Client: The target is a GOLD domain-containing protein from Flavobacteriales.

Target sequence: MKKIFLAFLLLSFFIACDKEAGEGGTSSIEGQVWELFTYQDPFTGSWDTTFYRLDSGKDVYIIYSDDEGEIYDDKFETDYNGRYRFEFLRKGDYTIYVYADSTDINMVNYDYPIFKHITIDEGNSIVLVEDFIIEKNQ

Starting minibinder sequence: SQREKLQRAVRKSQKMLAAGDAEMADLQLAVQEFKKLKSEADDPEDKAEAQRQIEIVQQAEVEYAERKARQ

Backbone model:
Amino acid sequence: MKKIFLAFLLLSFFIACDKEAGEGGTSSIEGQVWELFTYQDPFTGSWDTTFYRLDSGKDVYIIYSDDEGEIYDDKFETDYNGRYRFEFLRKGDYTIYVYADSTDINMVNYDYPIFKHITIDEGNSIVLVEDFIIEKNQ
Amino acid sequence: SQREKLQRAVRKSQKMLAAGDAEMADLQLAVQEFKKLKSEADDPEDKAEAQRQIEIVQQAEVEYAERKARQ
Repeated sequence: MKKIFLAFLLLSFFIACDKEAGEGGTSSIEGQVWELFTYQDPFTGSWDTTFYRLDSGKDVYIIYSDDEGEIYDDKFETDYNGRYRFEFLRKGDYTIYVYADSTDINMVNYDYPIFKHITIDEGNSIVLVEDFIIEKNQ
Repeated sequence: SQREKLQRAVRKSQKMLAAGDAEMADLQLAVQEFKKLKSEADDPEDKAEAQRQIEIVQQAEVEYAERKARQ
């Protein structure tokens, strides 16, 4: 009876772990973060795009689930080329995000998250994420 | 499973606060997650734990705002 109970507990543990996102796998998520600088023409009031810049030193956050409301599990500061990488991931659903800035009608800056949902469905894979573009208004 | 969700959120919150570099938006999201966990929990001890975590993170929000005001 006790040995059967212990074996059942071990089996349940393995089943639960097979499909849960998190560290301990062989796959990775990679991508790049850019800033987009825009300029408002002082004569027409029209916004215009001036240039893109790699966002070096930017925090990228990862949640080991598809629930954007969860506290992040890890973060990565982008390198010189604005690139990030989360390694050793198991198959499962992930959320990654960066903070972007905006200005309210009172000219007060605030942060808001830009989320991307990623599924890893194979081991030994690299999921290349579409670029994050963070708008910088001035 | 609700107990496990709460325990996971507590571990992540403690890690985030210990790192000392959380942004206000991170703290606000954490408060909202613990409010959700409190409302969904059936066990009074889990509700109380979630409430304790809300108070801890809200204190961190206060400390963050104070640091930014000095800059």

The structures and binding effects discussed here are computed rather than measured, so experiments could show something different.

What does V10I do in the binder?

Consultant: It is predicted to be neutral. Neither valine nor the slightly larger isoleucine makes steady contact with the target from this spot in helix 1, and the starting design stays.

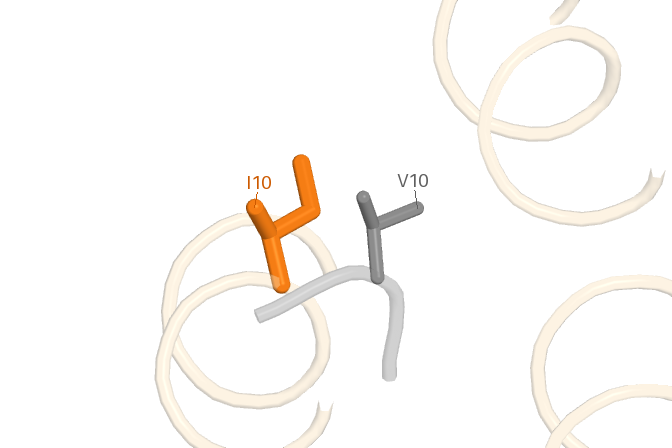
V10I, with no target residue near enough to draw; close-ups show the old side chain in gray, the new one in orange and target residues in blue. Throughout, dashed lines are the polar contacts of just the one model drawn; a bond that most other predictions lack is treated as absent in the text.

Client: What about E33Q, in helix 2?

Consultant: This mutant is predicted to bind more tightly. The binder's Glu33 lies against the target's Glu70 and hydrogen bonds to the backbone of target Ile71. Gln33 rests against Ile71 instead. Removing the repulsion between neighboring acids probably outweighs the losses, which include binder Arg8's salt bridge to target Asp73 and binder Asp26's packing against target Tyr99. E33Q is carried forward.

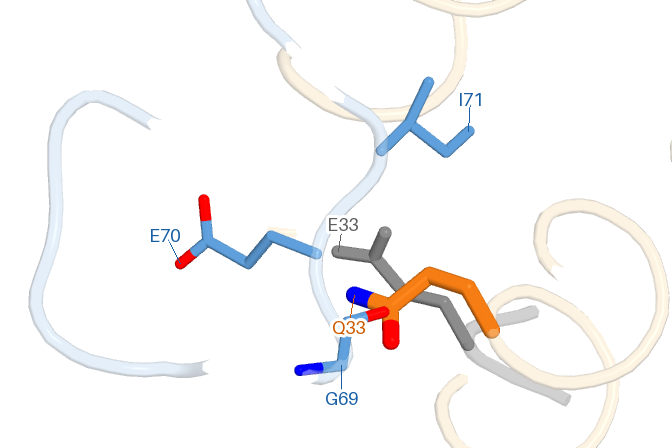
E33Q beside the target's Gly69, Glu70 and Ile71.

Client: With that in place, how does A30K fare?

Consultant: Predicted affinity is far lower. Ala30, in the binder's helix 2, sits against the target's Ile71, and a long, charged lysine may not fit that snug, nonpolar spot. The mutant cannot be placed reliably on the target, so its contacts are unknown.

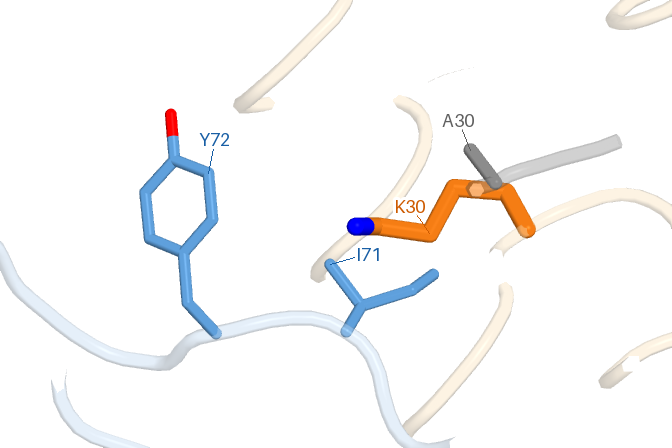
A30K with the target's Ile71 and Tyr72.

Client: And R8W, in helix 1?

Consultant: It comes out far behind in the prediction. The binder's Arg8 forms a salt bridge with target Glu70, whereas tryptophan only grazes target Asp73. A bulky, uncharged ring seems a poor substitute for a flexible positive side chain beside these acids.

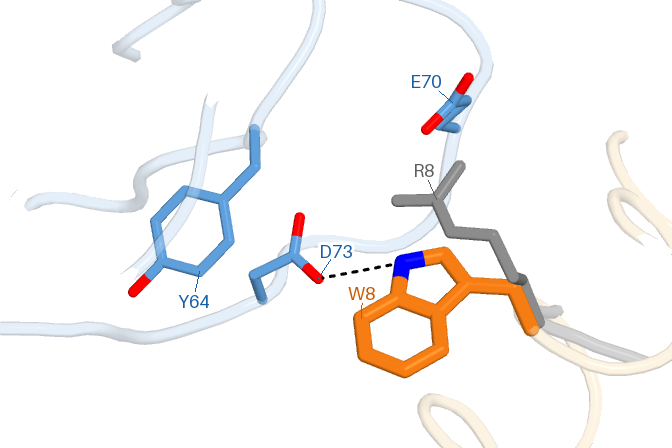
R8W with the target's Tyr64, Glu70 and Asp73.

Client: What happens with L29R?

Consultant: Predicted affinity is higher. Leu29, in the binder's helix 2, touches the target's Tyr99. Arginine keeps that contact, adds packing against target Tyr97 and Phe115, and hydrogen bonds to Tyr97 and the backbone of target Glu68 and Glu70. Its long stem apparently suits the aromatic surface while its tip donates hydrogen bonds to the acidic loop. The best design so far now carries L29R/E33Q.

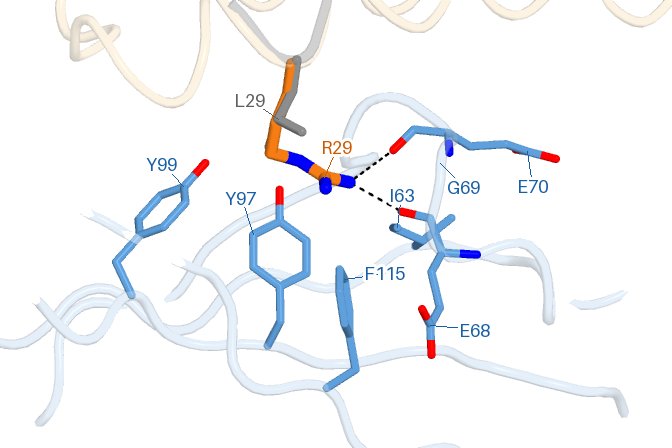
L29R among the target's Glu68, Glu70, Tyr97, Tyr99 and Phe115.

Client: How does M16D compare with that design?

Consultant: It is predicted to be strongly deleterious. Met16, in the binder's helix 1, lies against the target's Tyr72. No dependable arrangement of the complex emerges with aspartate, but a short, charged group would plausibly cover that ring poorly and be costly to shield from water.

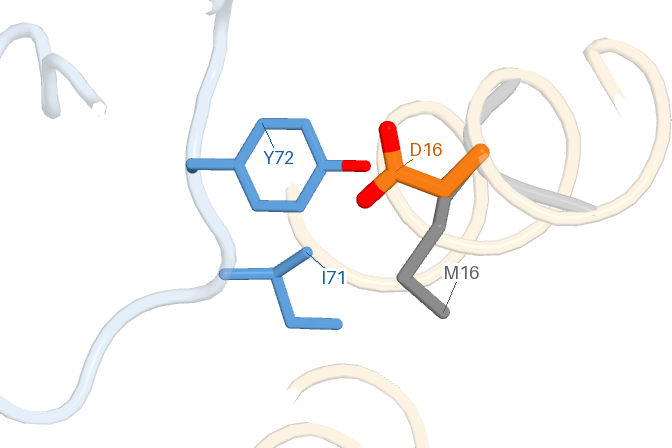
M16D laid onto the earlier design's pose, with the target's Ile71 and Tyr72.

Client: What does K12Y do?

Consultant: This mutant is predicted to bind much more weakly. From helix 1, the binder's Lys12 forms salt bridges with target Glu70 and Asp73, hydrogen bonds to the backbone of target Ile71, and packs against Ile71 and Asp73. The tyrosine mutant's placement is uncertain; its broad, rigid ring may not fit where a flexible chain does.

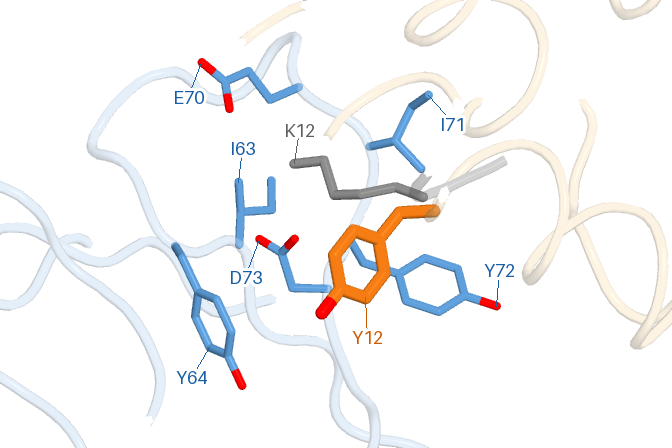
K12Y with target residues including Glu70, Ile71 and Asp73.

Client: And A25Q, in helix 2?

Consultant: The replacement is predicted to be tolerated, with no clear gain. Like alanine, glutamine touches the target's Tyr99, and it adds a hydrogen bond to target Asp111. The backbone of binder Asp21 also gains one to target Lys75. These exposed bonds may merely replace bonds to water, and Ala25 stays.

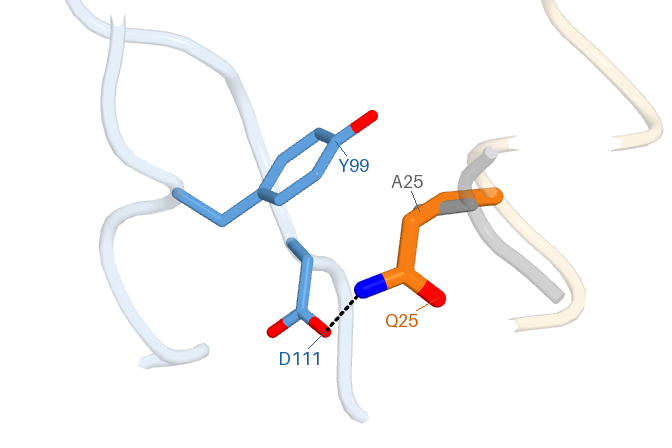
A25Q with the target's Tyr99 and Asp111.

Client: What about D21E, in the loop between the first two helices?

Consultant: Predicted affinity is essentially unchanged. Either acid forms a salt bridge with the target's Lys75, so the extra length appears to add nothing. The binder keeps Asp21.

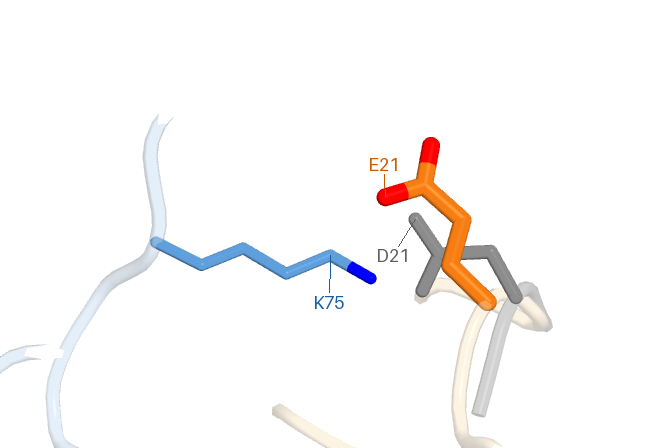
D21E beside the target's Lys75.

Client: Back at position 12, how does K12L fare?

Consultant: It comes out about level in the prediction and is not kept. Leucine preserves the packing against target Ile71 and Asp73 but gives up lysine's salt bridges and hydrogen bond. Among other shifts, binder Arg8 regains its salt bridge to Asp73, while binder Lys15 and Arg29 lose hydrogen bonds to the target backbone. Taken with K12Y, this suggests that fit matters more here than charge, though Arg8 may be compensating.

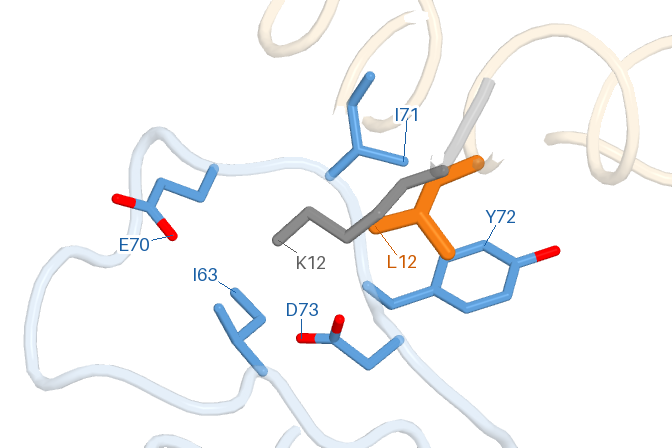
K12L with target residues including Glu70, Ile71 and Asp73.

Client: What is the outcome for M16W?

Consultant: It is predicted to be very damaging. Tryptophan touches target Ile71 as well as methionine's partner, Tyr72. However, binder Asp21 trades its salt bridge with target Lys75 for a backbone hydrogen bond, and binder Lys15 and Arg29 lose their bonds to the backbone of target Asp73 and Glu70, respectively. The large ring probably nudges the surrounding interface out of alignment.

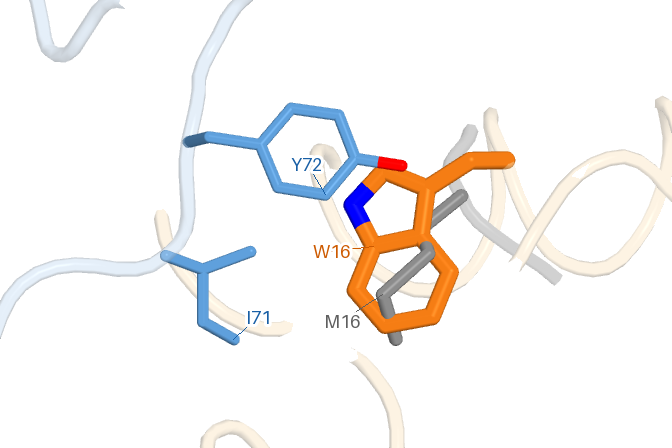
M16W with the target's Ile71 and Tyr72.

Client: And A30L?

Consultant: This mutant is predicted to bind more weakly. Leucine still touches the target's Ile71, but binder Gln33 and Phe34 stop packing against that residue, even as Gln33 gains a hydrogen bond to its backbone and binder Met16 reaches it. As with lysine, the likely problem is extra bulk where a methyl group fits.

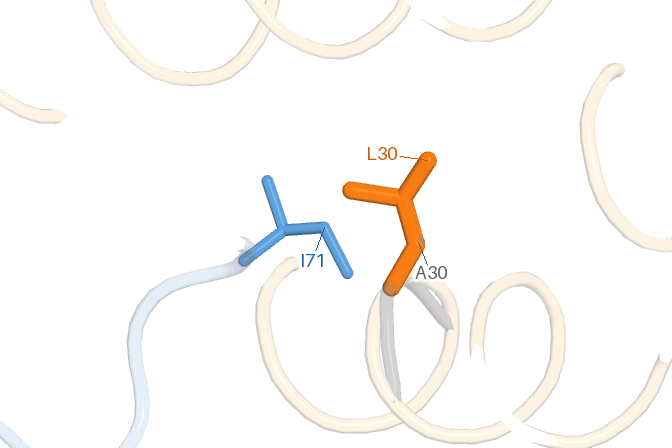
A30L beside the target's Ile71.

Client: How about D26V, in helix 2?

Consultant: The change is predicted to be neutral. The binder's Asp26 lies against target Tyr61 and Tyr72 and hydrogen bonds to target Tyr99. Valine packs against all of these rings, which may offset losing that bond and the one from binder Arg29 to the backbone of target Glu70. Asp26 stays.

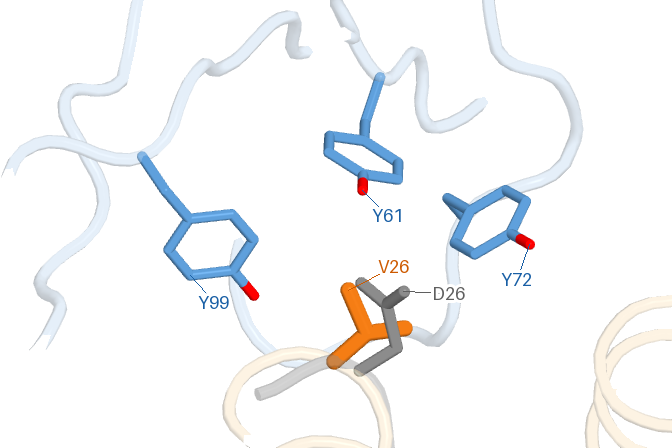
D26V among the target's Tyr61, Tyr72 and Tyr99.

Client: What does A48E do?

Consultant: Predicted binding stays about the same. This position in the binder's helix 3 has no lasting contact with the target as either alanine or glutamate, and the replacement is not adopted.

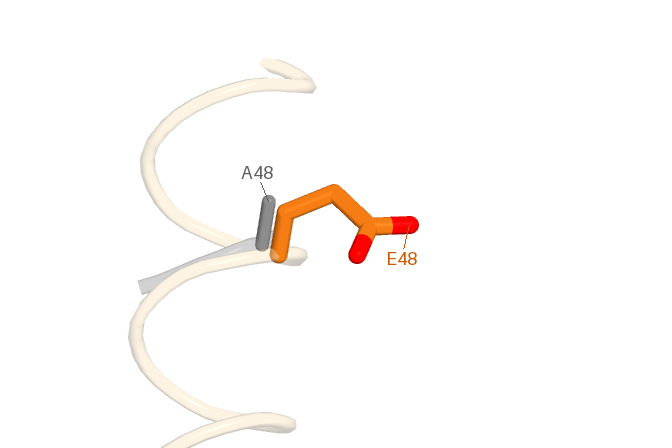
A48E, with no target residue near enough to draw.

Client: And D21N?

Consultant: It is predicted to be tolerated, without displacing the best design so far. The salt bridge to the target's Lys75 gives way to a hydrogen bond from the backbone of binder Asn21. A negative charge therefore seems dispensable at this loop position.

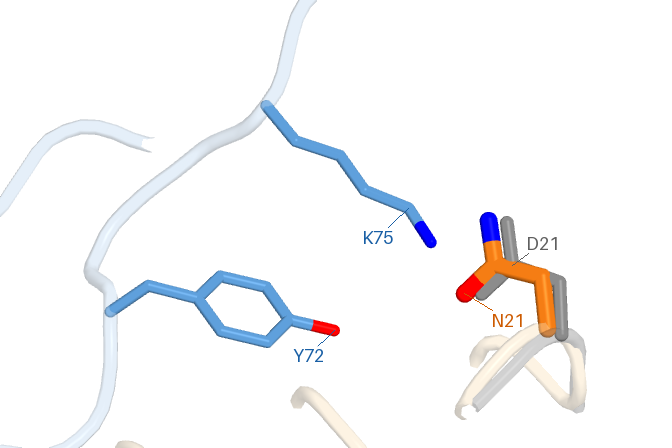
D21N with the target's Tyr72 and Lys75.

Client: What happens with Q33N?

Consultant: The prediction puts it roughly even with the best design so far. There, binder Gln33 rests against target Glu70 and Ile71, while the shorter asparagine only brushes them and Gly69. That supports the idea that E33Q helps by removing a charge more than by its packing. Gln33 is retained.

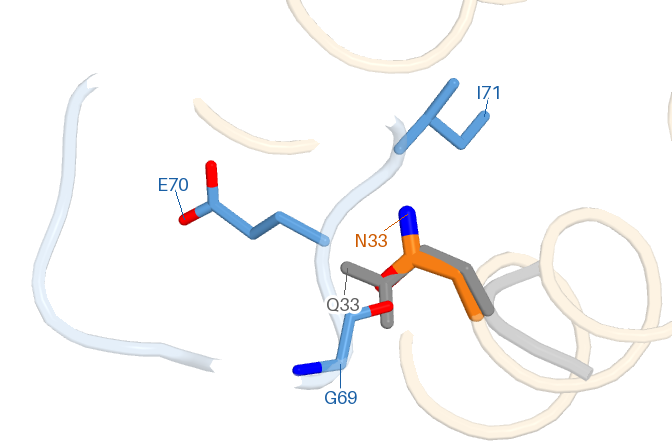
Q33N beside the target's Gly69, Glu70 and Ile71.

Client: How does D26W fare?

Consultant: Its predicted affinity is much lower. The binder's Asp26 nestles among the target's tyrosines, and tryptophan is probably too large for that space, however well aromatic rings can pair. The mutant has no trustworthy bound position from which to confirm this.

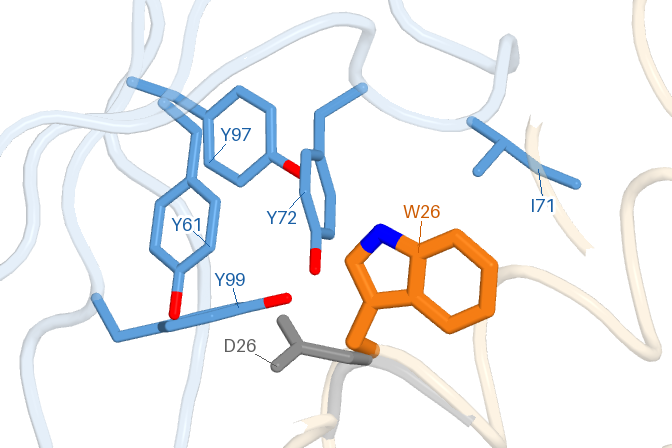
D26W laid onto the earlier design's pose, with target residues including Tyr61, Tyr72 and Tyr99.

Client: And D26E?

Consultant: This one is predicted to be neutral and is not carried forward. Glutamate keeps aspartate's contacts, adds packing against target Tyr97 and Tyr99, and hydrogen bonds to Tyr97. The contacts alone do not explain why these additions bring no gain.

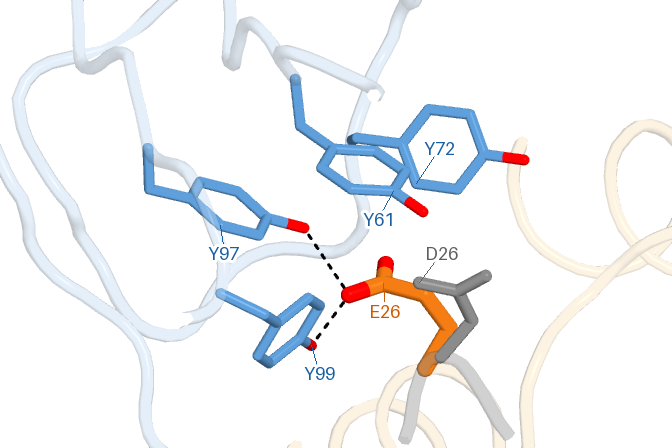
D26E among the target's Tyr61, Tyr72, Tyr97 and Tyr99.

Client: Which design is best overall?

Consultant: The L29R/E33Q mutant, which comes out far ahead of the starting design in the prediction and has a confidently modelled interface.

Final sequence: SQREKLQRAVRKSQKMLAAGDAEMADLQRAVQQFKKLKSEADDPEDKAEAQRQIEIVQQAEVEYAERKARQ

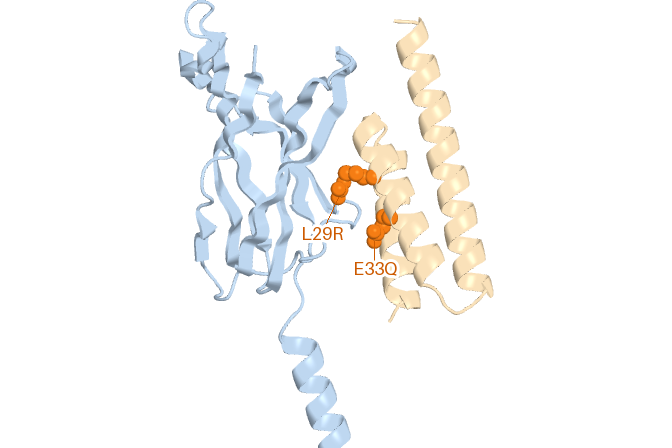
The whole final complex, with the target pale blue, the binder pale orange and the L29R/E33Q side chains as orange spheres.

Client: So what does this target want from a binder?

Consultant: The predictions favor helices 1 and 2 fitting closely over the target's Ile71, Tyr72 and nearby aromatic rings while accommodating its acidic loop. On the binder, that means arginine at 29 to reach both rings and loop backbone, and a neutral amide at 33 rather than an acid beside target Glu70. It also means a small alanine at 30, a flexible, nonpolar methionine at 16, and lysine or leucine at 12. Position 26 accepts aspartate, glutamate or valine, and positions 21 and 25 allow modest changes.

The predictions disfavor large rings at binder positions 12, 16 and 26, aspartate at 16, and longer side chains at 30. They also prefer arginine to tryptophan at 8, although Arg8 makes no steady contact in the final complex. Added contacts alone do not ensure higher predicted affinity, particularly when neighboring residues lose theirs.